Our target was a ribosomal-protein-serine acetyltransferase from Planifilum: MLTIPVDRCTQLRLLEMSHAQAMFRLVASNRDHLRPWLPWVDRMRVESDAENYILRSLGRFSAGTEAHFGIWFREMLAGSITVERIDAWNRVAEIGYWLGKEFVGKGIMRRSAAALIDYLIEKRAINRIEIRCTPANISSQAIPLSLGFRMEGTLREAAYLKGRFHDHLLFAITAEEWKRRKQGEEETQCLPAGGPSELPGR

Our starting binder was this nanobody: QVQLQESGGGLVQAGGSLRLSCAASGSISSDYYLTWYRQAPGKQREWVATMDGGGDTSYASSVEGRFTLSRDNAKNTVYLQMNSLKPEDTAVYYCNLDLVIVEYWGQGTQVTVSS

Let's look at the site, numbering each chain sequentially rather than by an antibody scheme. The binder's CDR3 loop lay across the target's Phe61, Ala67, Ile86 and Ile126, with Arg124 alongside. CDR1 reached the target's Ala63 and Ala88, and CDR2 met its Trp89.

Every structure and outcome here was computed, so binding was predicted, never measured. Each step was compared with the best design so far, which I'll call the reference.

We began with p.Asp31Arg and p.Val100Asp in the binder, which scored far below the reference. Asp31 had sat near the target's like-charged Asp87, while Val100 had packed against its Ile86, Ala88 and Ile126. The model could not place the variant reliably. A charge in that greasy patch probably cost more than arginine could offer.

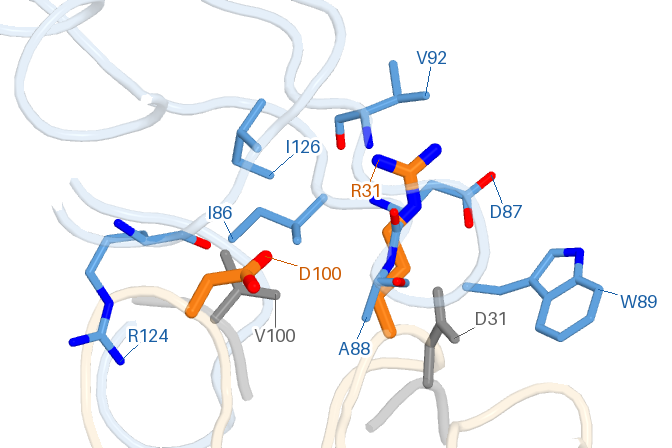
Here are p.Val100Asp and p.Asp31Arg on the earlier pose, with old side chains gray, new ones orange, and target residues, including Ile86, Asp87 and Ile126, blue. Dashes in these pictures mark polar contacts in a single prediction; the text follows the consensus of the predictions, so the two can differ.

Next, p.Asp31Phe with p.Ile101Phe scored below the reference. In CDR3, Ile101 had nestled among the target's Phe61, Ala67 and Ile86. No dependable pose emerged, but a rigid ring may have been too bulky there.

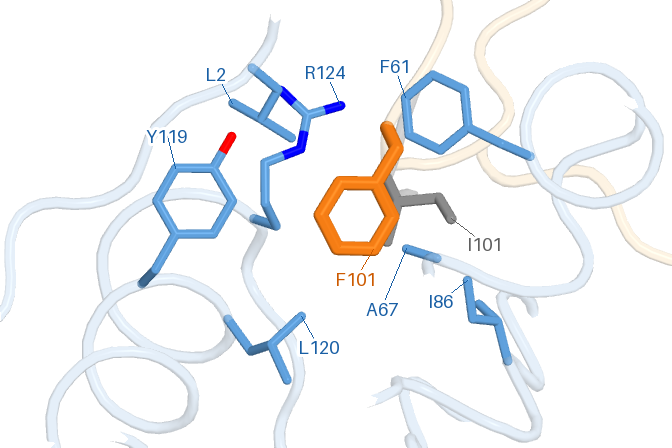
This is p.Ile101Phe beside target Phe61, Ala67 and Ile86.

With p.Tyr33Ile and p.Gly54Leu, the design scored level with the reference and was not kept. Position 33 lost its hydrogen bond to the target's Ala88 backbone, while Leu54 packed against target Trp89, which glycine had only grazed. Perhaps loss and gain cancelled.

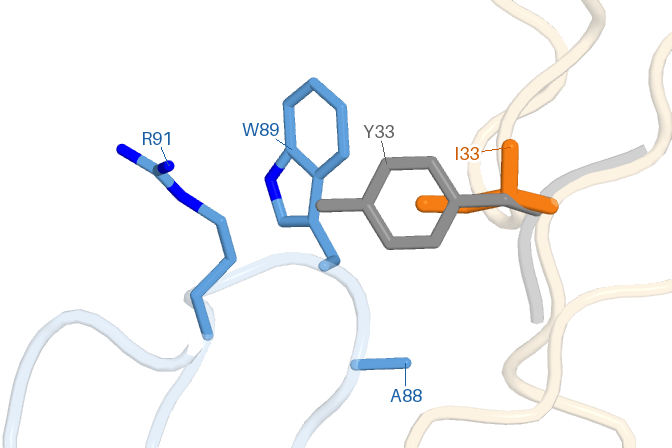
Here p.Tyr33Ile appears with target Ala88, Trp89 and Arg91.

The pair p.Ser27Thr and p.Ser29Glu made binding less likely, by the model. In CDR1, Ser27 had brushed the target's Ala63, and Ser29 had hydrogen-bonded to it, backbone to backbone. That bond needs no particular side chain, and the new pose was uncertain, so the contacts left this unexplained.

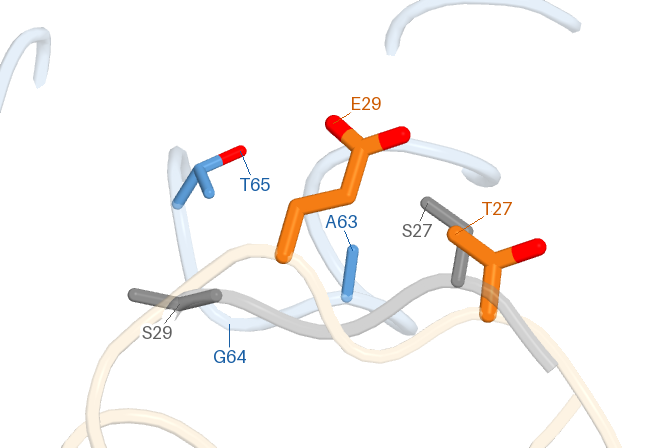
We see p.Ser29Glu and p.Ser27Thr near target Ala63, Gly64 and Thr65.

Then came p.Gly53Ser and p.Tyr104Leu, scoring far below the reference. Gly53 had skimmed the target's Trp89, and Tyr104 had hydrogen-bonded to its Ser62 backbone. Without a trustworthy pose, we could only suspect the loss of that bond or of glycine's flexibility.

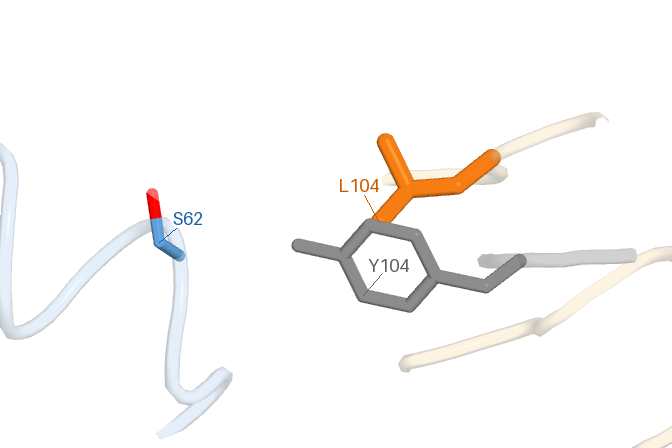
This view shows p.Tyr104Leu and target Ser62.

After p.Asp98Gly and p.Leu99Pro, the model found binding far less likely. Asp98 had formed a salt bridge with the target's Arg124, and Leu99 had rested on its Gly64. The variant found no clear placement. Glycine removed the charge, and proline may also have distorted CDR3.

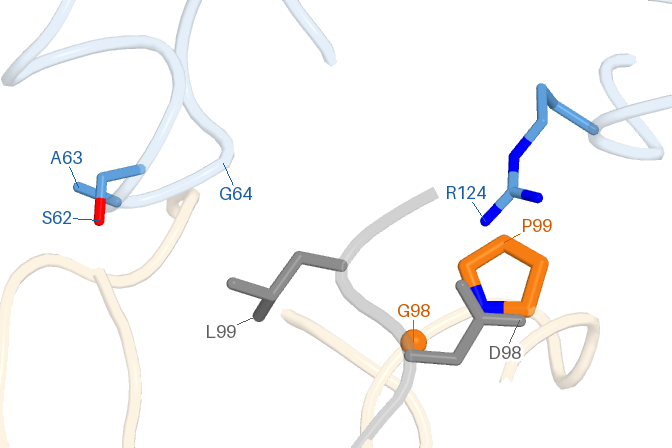
Laid onto the earlier pose, p.Leu99Pro and p.Asp98Gly appear with target Gly64 and Arg124.

The next step, p.Tyr33Arg with p.Gly54Pro, scored above the reference and replaced it. Arg33 gave up tyrosine's hold on the target's Ala88 and found no stable partner, while Pro54 packed against target Trp89. Leucine had made that contact too, so contacts alone did not explain the gain. Proline may have stiffened CDR2 usefully, but neither substitution was tested alone.

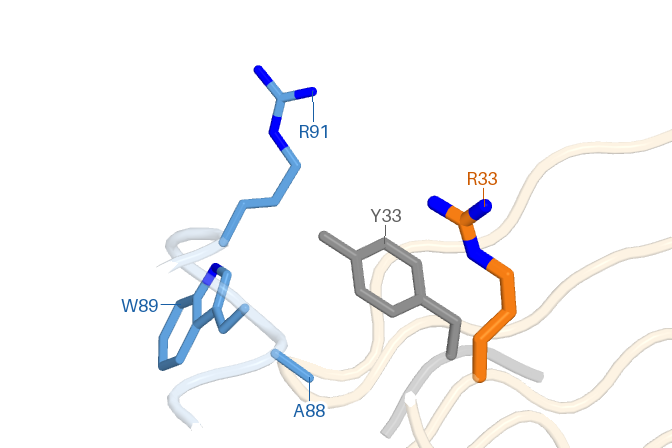
Here is p.Tyr33Arg with target Ala88, Trp89 and Arg91.

On that background, p.Val100Ile and p.Glu103Asp scored below the reference. Val100 had combined nonpolar packing with a backbone hydrogen bond to the target's Arg124, which Glu103 by now scarcely reached. The new pose was unreliable; isoleucine might have crowded its patch, or aspartate fallen short.

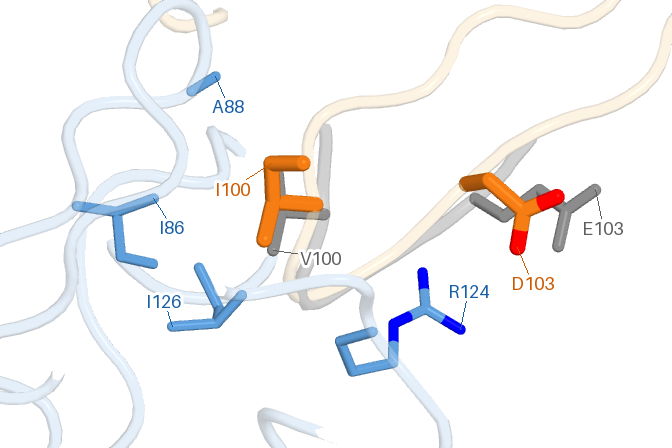
We see p.Val100Ile and p.Glu103Asp with target Ile86, Ala88, Arg124 and Ile126.

Combining p.Pro54Leu with p.Leu99Phe left the design far less likely to bind, by the model. Pro54 had leaned on the target's Trp89, and Leu99 on its Gly64. No convincing complex emerged, possibly because CDR2 lost rigidity or the aromatic ring fitted poorly against the target's backbone.

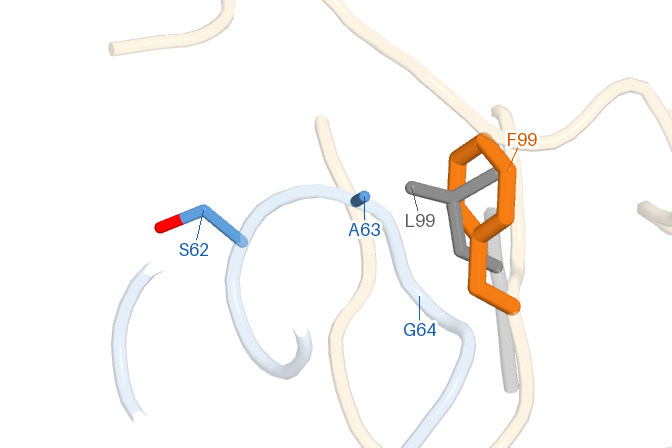
This is p.Leu99Phe beside target Ser62, Ala63 and Gly64.

The substitutions p.Pro54Ile and p.Ile101Pro scored far below the reference. They replaced residues that had packed on the target's Trp89 and around its Phe61, respectively, and the pose became uncertain. Proline, which restricts the backbone, may have bent CDR3 away from its patch.

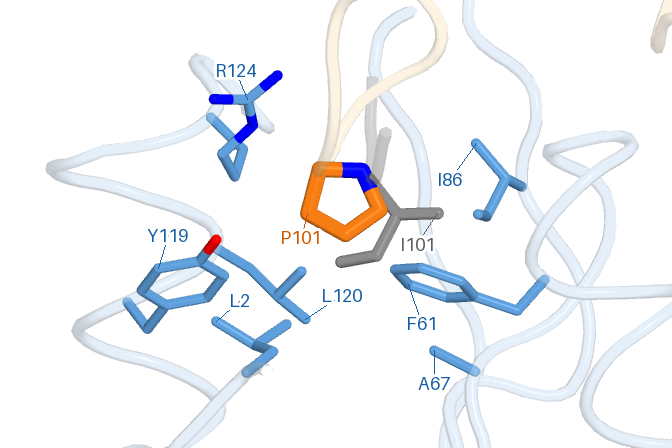
On the earlier pose, p.Ile101Pro appears with target Phe61, Ala67 and Ile86.

With p.Ser27Val and p.Ile101Trp, predicted binding became far less likely. Ser27 had only brushed the target's Ser62 and Ala63, whereas Ile101 had been well packed against its Phe61, Ala67 and Ile86. The model settled on no pose, but as with phenylalanine, crowding at 101 was a reasonable suspicion.

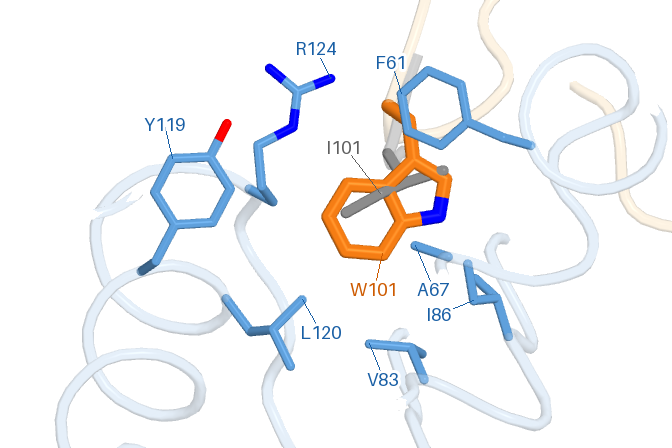
Here is p.Ile101Trp among target Phe61, Ala67, Val83 and Ile86.

Then p.Asp31Asn and p.Asp52Ile scored far above the reference, and both were carried forward. Where Asp31 had faced a like charge, Asn31 hydrogen-bonded to the target's Asp87 and to the backbone of its Ala88 and Trp89. Asp52 had lacked a steady contact in the reference; Ile52 packed on target Trp89 and made a backbone hydrogen bond to it.

Nearby, the binder's Tyr32 and Arg33 gained hydrogen bonds to that same loop, although Arg33 also approached the target's positive Arg91. Relieved repulsion and better cover for the tryptophan were both plausible causes, and this step could not separate them.

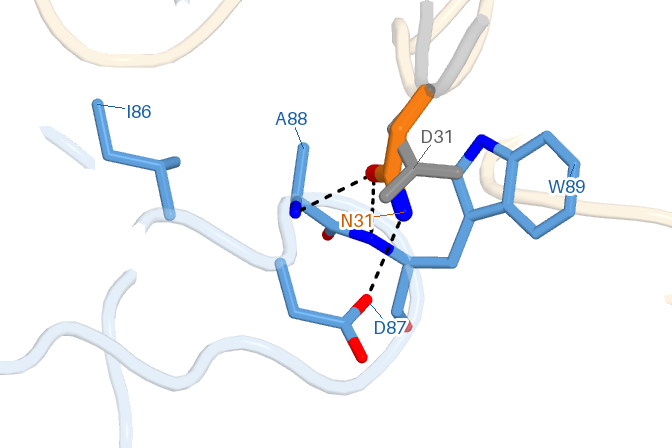
This view shows p.Asp31Asn with target Asp87, Ala88 and Trp89.

From there, p.Asn31Ala with p.Tyr32Phe scored below the reference. Ala31 had only a backbone hydrogen bond to the target's Trp89, and the pose shifted, with Phe32 against target Arg91 and Ala125. The binder's Ser30 gained a hydrogen bond, but Ser29 and Arg33 lost theirs. Asparagine's amide may have been holding CDR1 in register.

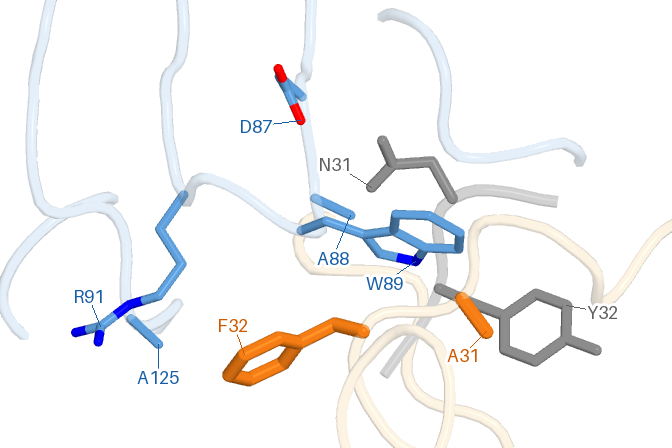
We see p.Asn31Ala and p.Tyr32Phe with target Asp87, Trp89, Arg91 and Ala125.

By the model, p.Ile52Leu and p.Ile101Thr made binding less likely. Leu52 hardly reached the target's Trp89. Thr101 hydrogen-bonded to the target's Phe61 backbone but lost contact with its Glu66, Ala67, Val83 and Ile86, and the binder's Asn31 lost its bonds to the target's backbone. New packing by binder residues 102 and 103 apparently did not compensate.

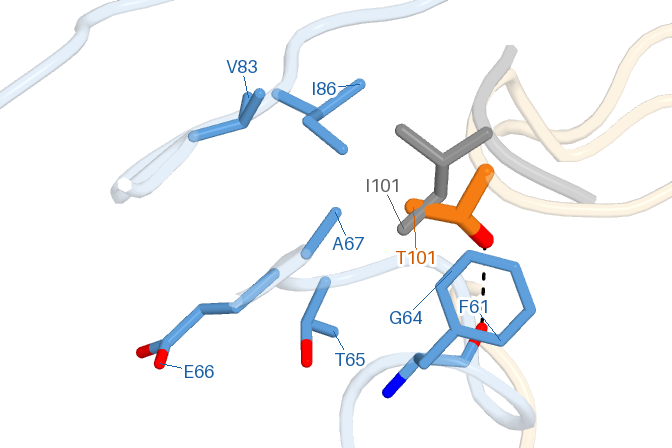
This is p.Ile101Thr with target Phe61, Ala67, Val83 and Ile86.

The pair p.Gly53Gln and p.Leu99Ser scored far below the reference. Gly53 had lain at the edge of the target's Trp89, and Leu99 had covered its Gly64. With the new placement in doubt, either lost leucine packing or a strained CDR2 could have been responsible.

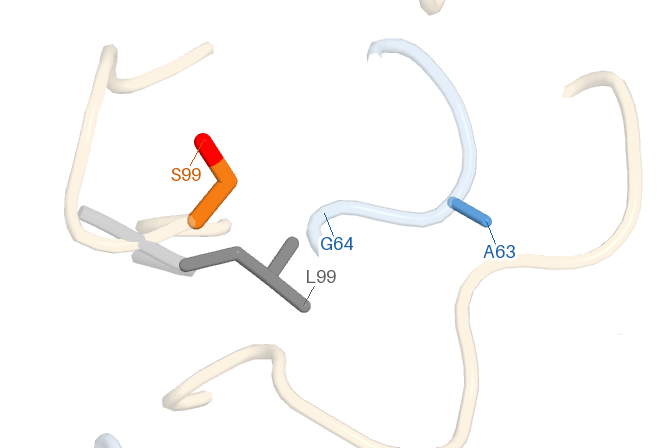
Here p.Leu99Ser appears beside target Ala63 and Gly64.

Next, p.Asn31Ser and p.Tyr104His made the design far less likely to bind, by the model. His104 kept the hydrogen bond to the target's Ser62 backbone, and the binder's Val2 and Leu99 gained contacts nearby. Ser31, however, merely packed on target Ala88, and binder positions 31, 32 and 33 all lost their hydrogen bonds. That suggested serine was too short to sustain the network.

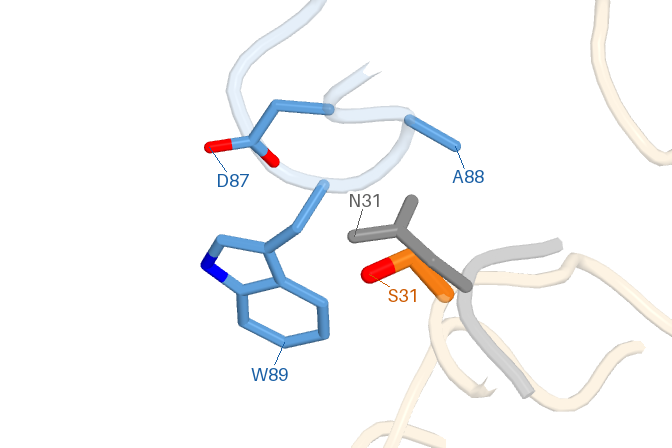
This view shows p.Asn31Ser with target Asp87, Ala88 and Trp89.

With p.Ile101Val and p.Glu103Trp, the design scored above the reference and took its place. Val101 let go of the target's Gly64 and Glu66 but, unlike the similarly sized threonine, kept the full nonpolar set of Phe61, Ala67, Val83 and Ile86. Trp103 traded a salt bridge with target Arg124 for packing against it, perhaps because aromatic rings pair well with arginine's flat, charged end. The binder's Ile28 and Arg33 also gained packing. Neither substitution could be credited alone.

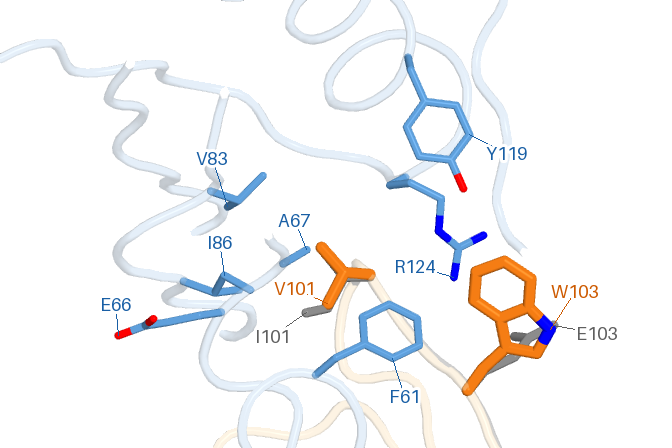
Here are p.Ile101Val and p.Glu103Trp with target Phe61, Val83, Ile86 and Arg124.

That design was the best overall and scored far above the start, carrying p.Asp31Asn, p.Tyr33Arg, p.Asp52Ile, p.Gly54Pro, p.Ile101Val and p.Glu103Trp: QVQLQESGGGLVQAGGSLRLSCAASGSISSNYRLTWYRQAPGKQREWVATMIGPGDTSYASSVEGRFTLSRDNAKNTVYLQMNSLKPEDTAVYYCNLDLVVVWYWGQGTQVTVSS

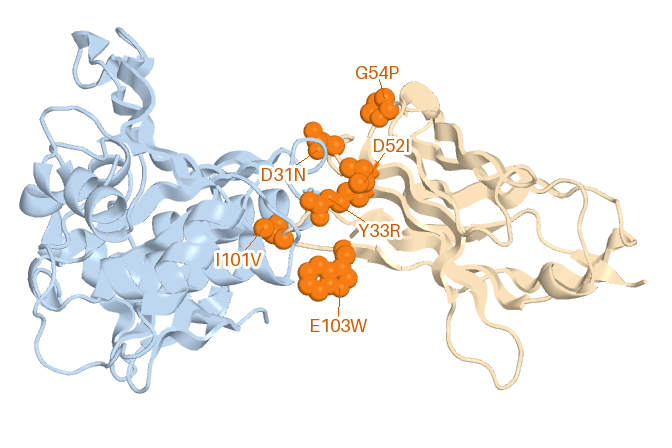
The whole final complex shows the target in pale blue and the binder in pale orange, with changed side chains as orange spheres.

So what did this target want? Along its loop from Asp87 to Trp89, the predictions favored a neutral hydrogen-bonding partner, the binder's Asn31, with nonpolar Ile52 and Pro54 against the tryptophan. On the target's hydrophobic patch, they favored compact, branched side chains: valine at binder position 100, and valine or isoleucine at 101. At the target's Arg124, they favored an acid at 98 and tryptophan at 103, while the binder's Gly53, Leu99 and Tyr104 stayed in place.

Because substitutions came in pairs, the warnings were inferences too. Still, the predictions went against designs that shortened Asn31, gave Gly53 a side chain, replaced Leu99, put a charge at 100, or offered position 101 an aromatic ring, a polar group or a proline.